The starting design is a nanobody that sits against a largely helical surface of a DUF3572 domain-containing protein from Sphingomonadaceae. Every structure and outcome described here is a computed prediction, with no experimental check.

Target: MRPSVTNNDPSELALRALVWTLAEPERALRLLDVTGLTPSDLRARASDPAVLSATLAFLLAHEPDLIACADGLDVRPEDLARAHAALDGPTDTGDYA

Starting nanobody: EVQLVESGGGLVQAGGSLRLSCAASGSISTILVIGWYRQAPGKQRVVVASIINEGDTLYSNSVKGRFTISRDNAKNTVYLQMNSLKPEDTAVYYCWLIDLGFKEYWGQGTQVTVSS

This is the structural model for those sequences.
Amino acid sequence: MRPSVTNNDPSELALRALVWTLAEPERALRLLDVTGLTPSDLRARASDPAVLSATLAFLLAHEPDLIACADGLDVRPEDLARAHAALDGPTDTGDYA
Amino acid sequence: EVQLVESGGGLVQAGGSLRLSCAASGSISTILVIGWYRQAPGKQRVVVASIINEGDTLYSNSVKGRFTISRDNAKNTVYLQMNSLKPEDTAVYYCWLIDLGFKEYWGQGTQVTVSS
Repeated sequence: MRPSVTNNDPSELALRALVWTLAEPERALRLLDVTGLTPSDLRARASDPAVLSATLAFLLAHEPDLIACADGLDVRPEDLARAHAALDGPTDTGDYA
Repeated sequence: EVQLVESGGGLVQAGGSLRLSCAASGSISTILVIGWYRQAPGKQRVVVASIINEGDTLYSNSVKGRFTISRDNAKNTVYLQMNSLKPEDTAVYYCWLIDLGFKEYWGQGTQVTVSS
């Protein structure tokens, strides 16, 4: 397979998606409702892989939000799905980039 | 009530540098995210750089390595240092923050124009 998967760090892309999600207060509140997180949890643990995976899962469950987020970050919706797949499963293979 | 005031925009030639400042005034509870968006003509507003928590800085791919976001805690001020500017960086730049109460604040925007 020719393409390199190291172009977009999944954690960095997911954190950008989290920031985007928080930019719309109604969406941010729905994220908290779905995930059970508090604003203090976000401040303390925004970079936690579990928080980031939950953010991407929230977007993937709502196609209009997913498409809007991809547009806002200047990426494709499938880039967000790929980042979620990378974060959702812990791997011990050392494939992290 | 919180007000965000941007400054530092203007006209600059390609390859040049510009530093934007955003001063927050008023009573802010703890800041959750603070950063910069930009809106180019005919495009939607997109995030350029942000600080989440106290140390996680994030950049869009188009500005990474050229722009640096920083924060002066004593002055409640955030800066965007923009180096190696390109015409495609032309946009209105907005300062933005969300506090722990999920109140969202935006600046009025400052125009950055990069000509060659």

Numbering runs sequentially along each chain, without an antibody scheme. The nanobody's CDR1 lies against the target's Val19, Leu42 and Arg43, and CDR2 covers Leu15, Arg16, Val19 and Ala46. CDR3 reaches from Val19 across Leu22 and Ala23 to Pro39, while framework Lys64 forms a salt bridge with the target's Glu12. Each step makes one or more swaps in the nanobody and is compared with the baseline, the best design up to that point.

Threonine 30 in CDR1 rests against the target's Arg43, so what happens on changing it to asparagine? Predicted binding is about the same, and the baseline stays. Asn30 only grazes Arg43, but the binder's Ser29 gains a backbone hydrogen bond to it and Ile98 reaches the target's Ala23, which may offset the loss.

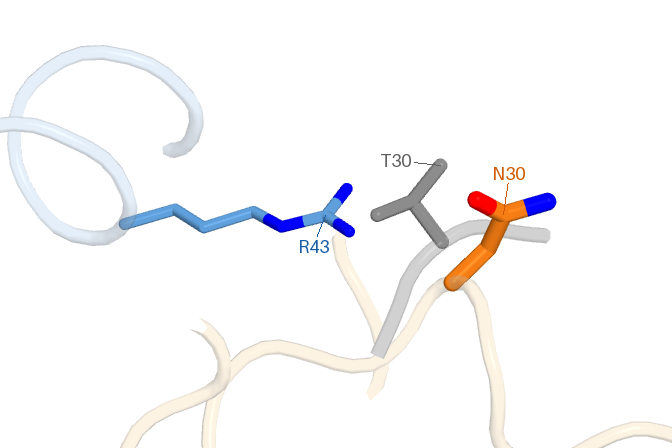
Threonine 30 to asparagine beside the target's Arg43, with the old side chain gray, the new one orange and target residues blue. Each close-up shows one of several predicted models, with close polar atoms joined by dashes; the text goes by what most predictions agree on, which may be fewer bonds.

How does valine 33 to glutamate fare, given that the valine touches the target's Val19? The swap is predicted to impair binding and is dropped. No reliable pose emerges, plausibly because a carboxylate gives up water here and finds only a nonpolar partner.

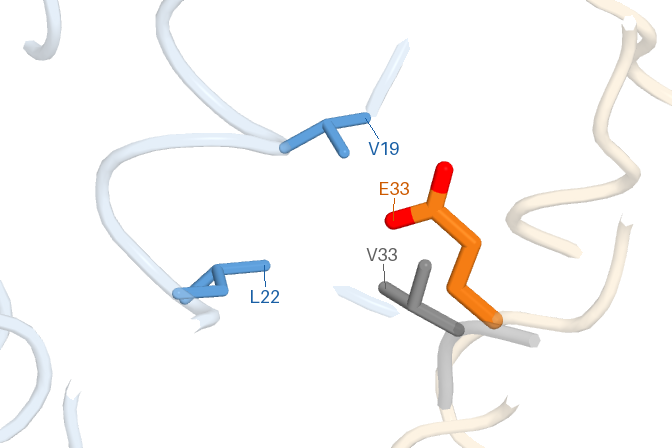
Valine 33 to glutamate, with the target's Val19 and Leu22.

Phenylalanine 102 in CDR3 lies among the target's Leu22, Ala28, Leu32, Pro39 and Leu42. What follows from changing it to asparagine? The calculation disfavors this, so phenylalanine stays. The binder cannot be placed with confidence, and a small polar amide is probably a poor match for this hydrophobic patch.

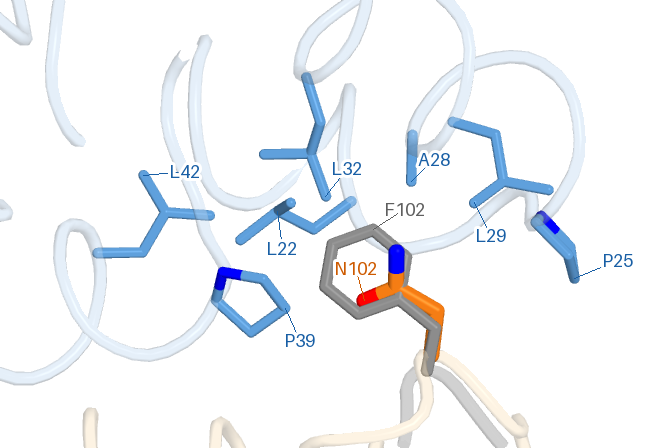
Phenylalanine 102 to asparagine, with target residues including Leu22, Leu32 and Pro39.

What if phenylalanine 102 to asparagine comes with leucine 32 to asparagine and leucine 58 to valine? The binder's Leu32 touches the target's Leu42 and Arg43, and its Leu58 touches Leu15 and Arg16. The trio is predicted to impair binding severely and is discarded, again with an uncertain pose. Asn102 was already unfavorable alone; the other swaps seem to add to the cost, but their shares cannot be separated.

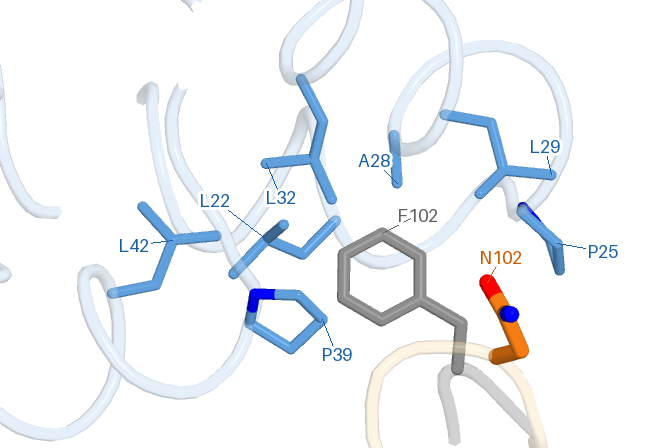
Phenylalanine 102 to asparagine, overlaid on the earlier pose, with target residues including Leu22, Leu32 and Pro39.

What does leucine 100 to phenylalanine do, where the leucine meets the target's Pro39 and Arg43? It is disfavored by the calculation and set aside. There is no dependable pose to inspect, though a rigid ring may be too bulky for this spot.

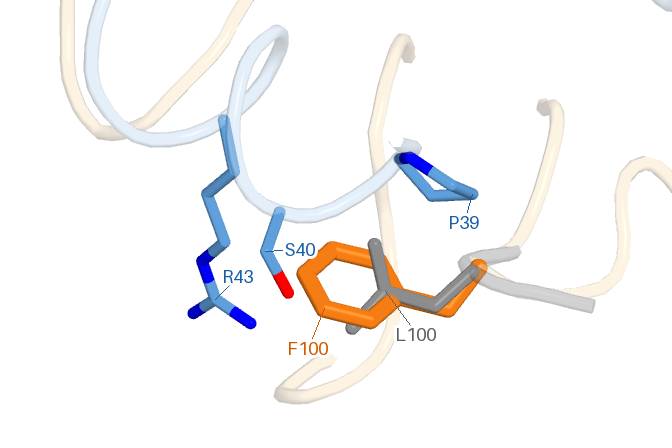
Leucine 100 to phenylalanine, with the target's Pro39, Ser40 and Arg43.

What comes of combining isoleucine 31 to leucine, isoleucine 98 to valine and leucine 100 to valine? Ile31 skims the target's Arg43, Ile98 contacts Leu22, and Leu100 contacts Pro39 and Arg43. Predicted binding hardly moves, and the baseline stands. Leu31 makes a backbone hydrogen bond to Arg43, Val98 only brushes Leu22, and Val100 keeps Arg43 but loses Pro39. These aliphatic exchanges appear tolerable as a set, perhaps because gains and losses cancel.

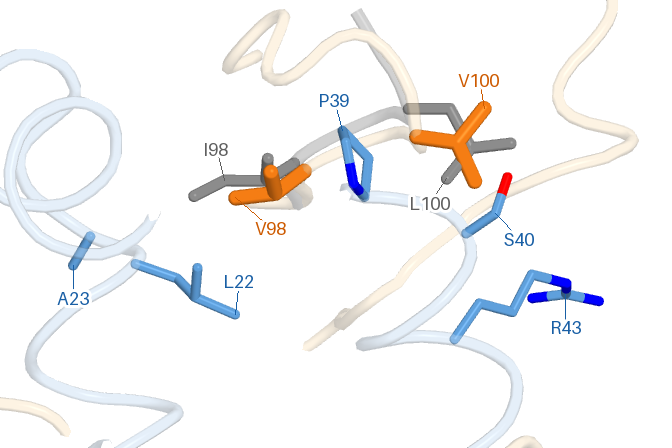
Leucine 100 to valine and isoleucine 98 to valine, with target residues including Leu22, Pro39 and Arg43.

Back at the patch around the target's Leu22, Leu32 and Pro39, how does phenylalanine 102 to tyrosine compare? It is predicted to impair binding and is not kept. The pose is unreliable. Since the only addition is a hydroxyl, the site likely resists extra polarity, extra length or both.

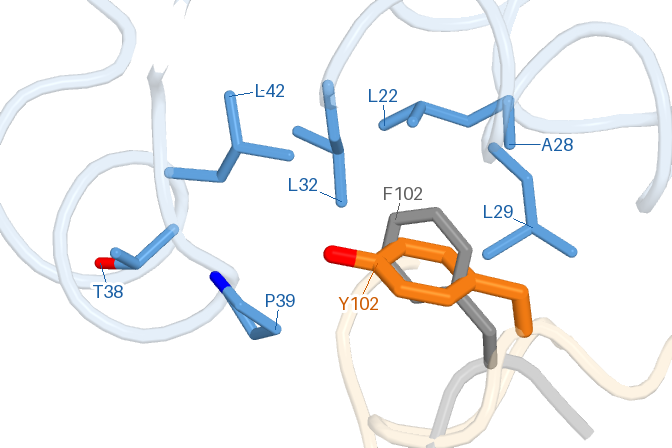
Phenylalanine 102 to tyrosine, with target residues including Leu29, Leu32 and Pro39.

And what of phenylalanine 102 to isoleucine, at that same patch? The calculation favors it, and it enters the baseline. Ile102 keeps the target's Leu32 and Pro39 and adds Leu29, while giving up Leu22, Ala28 and Leu42. Taken with asparagine and tyrosine, this suggests that a compact, wholly nonpolar shape matters more than breadth of contact.

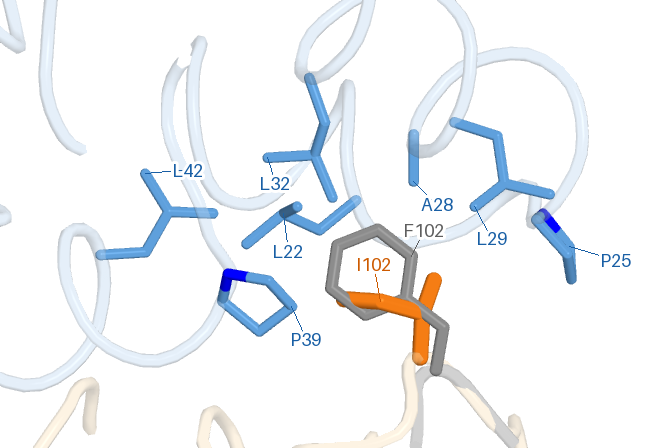
Phenylalanine 102 to isoleucine, with target residues including Leu29, Leu32 and Pro39.

Glutamate 104 in CDR3 leans on the target's Pro25. What is the effect of changing it to asparagine? This is predicted to improve binding greatly and is carried forward. Asn104 lies against the target's Ala23 instead. Elsewhere the binder's Leu32, Ile52 and Trp96 lose touch with Leu22, Leu18 and Ala23 respectively, so contacts alone do not explain the gain. Removing a negative charge from beside a nonpolar surface, on a target that is acidic overall, may be what helps.

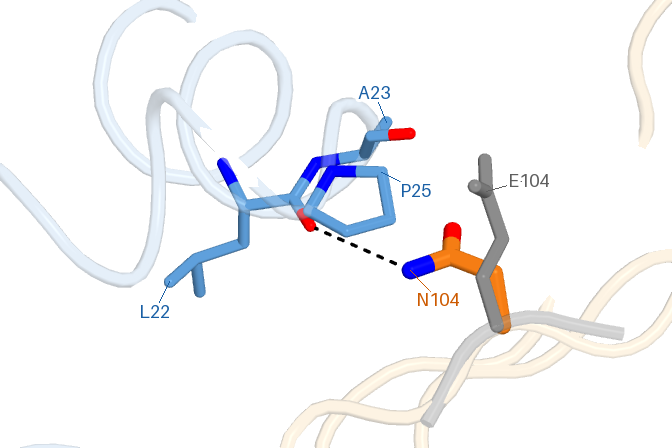
Glutamate 104 to asparagine, with the target's Leu22, Ala23 and Pro25.

Isoleucine 31 makes only glancing contact with the target's Arg43, so where does a swap to valine lead? The calculation shows no real preference, and the baseline holds. Val31 has no lasting target contact, and the binder's Thr30 and Leu100 slip off Arg43 and Pro39 respectively. This side chain seems to contribute little.

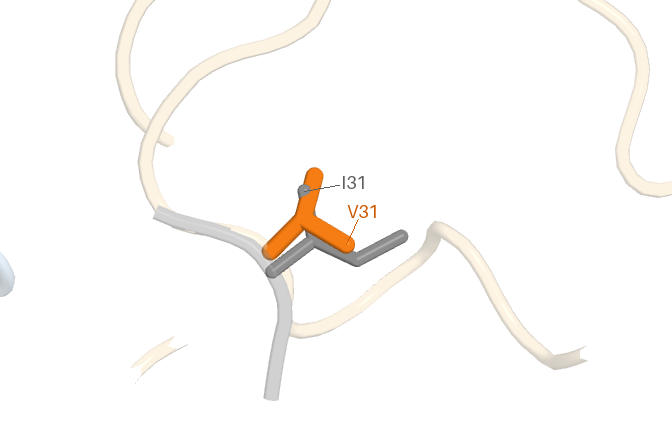
Isoleucine 31 to valine, with no target residue near enough to draw.

What about threonine 30 to aspartate, where the threonine rests on the target's Arg43? Predicted binding is essentially unchanged, so threonine remains. Asp30 merely grazes the arginine, with no salt bridge; the binder's Trp96 regains Ala23 while Leu100 loses Pro39. Opposite charges probably need suitable geometry to pay off.

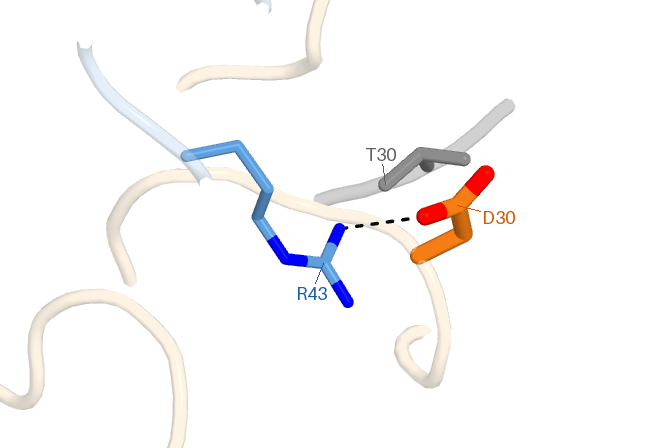
Threonine 30 to aspartate, beside the target's Arg43.

How do leucine 32 to tyrosine, asparagine 53 to tyrosine and isoleucine 98 to phenylalanine fare together? The binder's Leu32 touches the target's Leu42 and Arg43, Asn53 touches Arg43, and Ile98 touches Leu22. The set is strongly disfavored by the calculation and is dropped. Yet Tyr32 adds Leu22 and a hydrogen bond to the Leu42 backbone, Tyr53 hydrogen bonds to Arg43, Phe98 adds Ala28, and Trp96 regains Ala23. Meanwhile the binder's Ile52 loses Ala46 and Asp56 loses Leu15. The added bulk may push CDR2 out of place, though no single swap can be blamed.

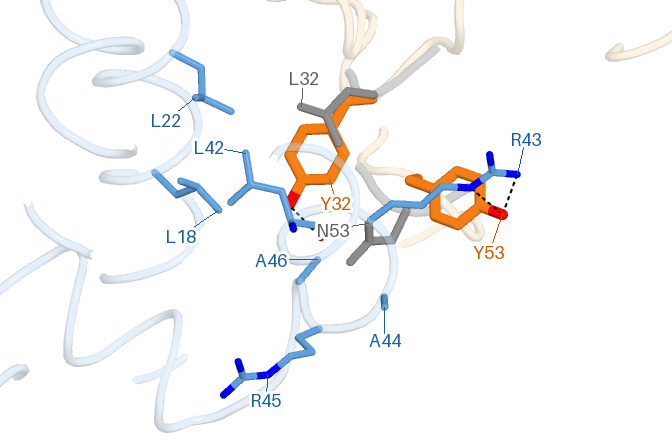
Leucine 32 to tyrosine and asparagine 53 to tyrosine, with target residues including Leu22, Leu42 and Arg43.

What results from isoleucine 31 to valine, asparagine 53 to glycine and leucine 58 to glycine? Ile31 skims the target's Arg43, Asn53 lies against it, and Leu58 covers Leu15 and Arg16. The combination is predicted to improve binding, and all three swaps join the baseline. Gly53 and Gly58 only brush Arg43 and Arg16 respectively, but Val31 and Ser29 form backbone hydrogen bonds to Arg43, the binder's Leu32 reaches Leu22, and Ser50 meets Val19. Lost are Thr30's packing on Arg43, Asp56's hydrogen bond to Ser47, and Asn104's contact with Ala23. Val31 alone made no clear difference, so the glycines probably contribute, perhaps by letting the loops settle closer, although neither is tested separately.

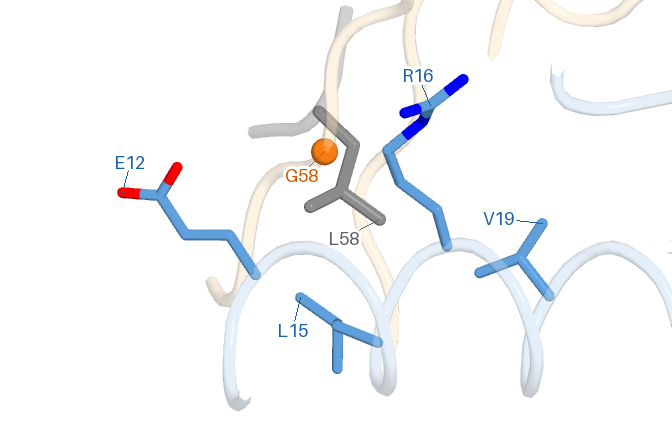
Leucine 58 to glycine, with the target's Glu12, Leu15, Arg16 and Val19.

Isoleucine 52 in CDR2 nestles among the target's Leu15, Leu18, Val19 and Ala46. What happens when it becomes serine? Predicted binding is greatly impaired, and isoleucine stays. Ser52 makes only faint contact with Arg43 and Ala46, and the pose shifts. The binder's Glu54 moves onto Arg43 and Ala44, while its Leu32, Ser50 and Asp56 lose Leu22, Val19 and Leu15 respectively. The isoleucine appears to be a hydrophobic anchor that positions its neighbors.

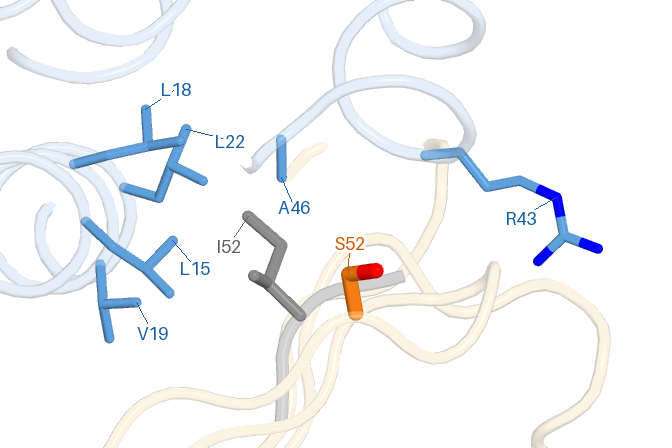
Isoleucine 52 to serine, with target residues including Leu15, Leu18, Val19 and Ala46.

How does aspartate 56 to glutamate compare, with the aspartate lying against the target's Leu15? The calculation rates the two about equally, so aspartate is retained. Glu56 keeps Leu15 and also reaches Ser47, suggesting room for either length of acidic side chain.

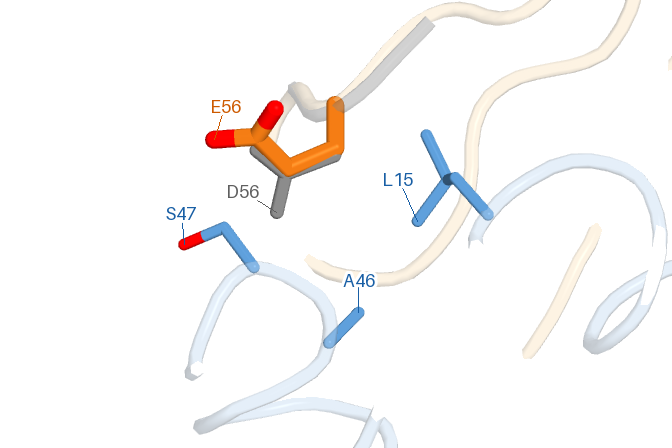
Aspartate 56 to glutamate, with the target's Leu15, Ala46 and Ser47.

What follows from valine 31 to alanine, serine 50 to aspartate and threonine 57 to phenylalanine? Val31 makes a backbone hydrogen bond to the target's Arg43, Ser50 touches Val19, and Thr57 grazes Leu15. The calculation disfavors the group, and it is not adopted. The new residues keep those same contacts, which leaves the decline unexplained. A carboxylate against Val19 is a suspect, as with Glu33, but that swap is not isolated.

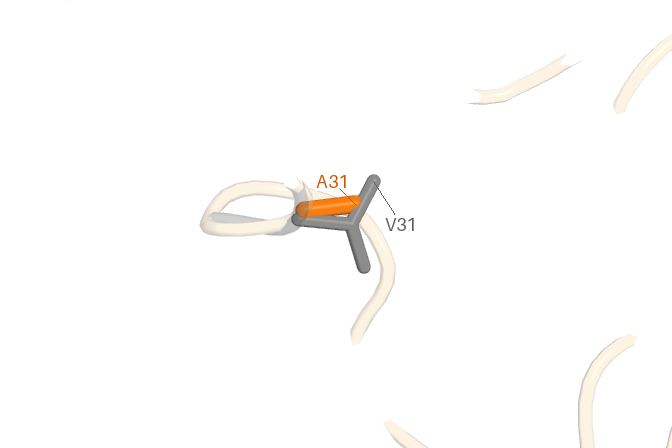
Valine 31 to alanine, with no target residue close enough to show.

Tyrosine 59 makes a backbone hydrogen bond with the target's Arg16. What does a swap to tryptophan bring? It is predicted to impair binding, and tyrosine stays. Trp59 lacks that bond and only brushes Glu12 and Arg16, so the larger ring may displace the local backbone.

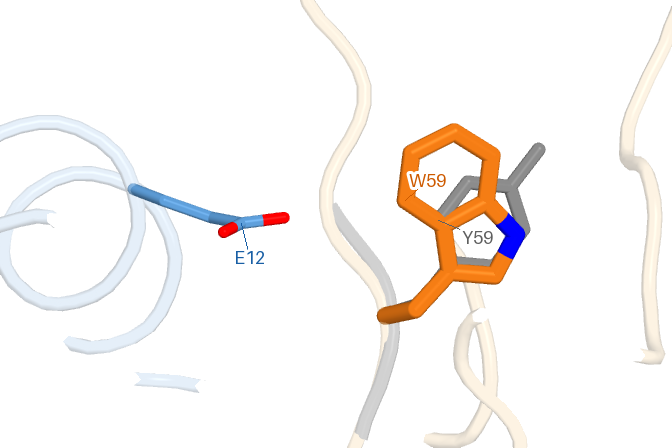
Tyrosine 59 to tryptophan, beside the target's Glu12.

The best design overall carries Val31, Gly53, Gly58, Ile102 and Asn104. The calculation favors it over the start by a wide margin and models its interface with confidence.

Final nanobody: EVQLVESGGGLVQAGGSLRLSCAASGSISTVLVIGWYRQAPGKQRVVVASIIGEGDTGYSNSVKGRFTISRDNAKNTVYLQMNSLKPEDTAVYYCWLIDLGIKNYWGQGTQVTVSS

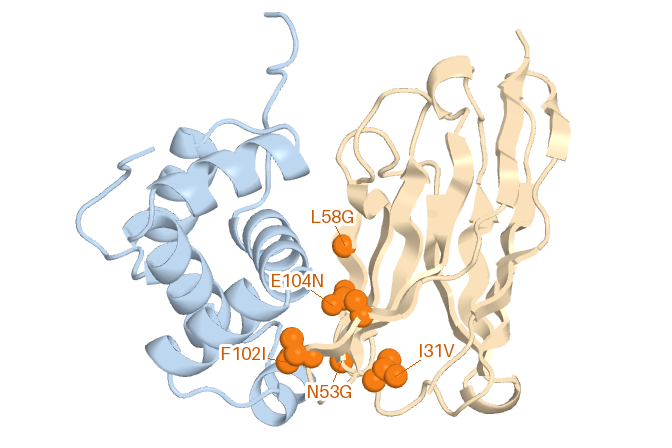
The whole final complex, with the target pale blue, the binder pale orange and side chains that differ from the start as orange spheres.

For this target, the predictions favor a binder with nonpolar anchors of moderate size. Ile52 covers the target's Leu15, Leu18, Val19 and Ala46, and Ile102 meets Pro25, Leu32 and Pro39. The binder's Leu32, Trp96, Ile98 and Leu100 cover the surface between them. Around this core, positions 29 to 31 form backbone hydrogen bonds to the target's Arg43, as Tyr59 does to Arg16, while Glu54 and Lys64 form salt bridges with Arg43 and Glu12 respectively. Neutral asparagine is preferred to glutamate at 104, glycines at 53 and 58 are favored as part of a set, and positions 30, 31 and 56 tolerate modest changes. The predictions argue against polar side chains at 52 and 102, negative charge facing the target's Val19, larger rings at 59 and 100, and several bulky aromatics added at once, even when these bring new contacts.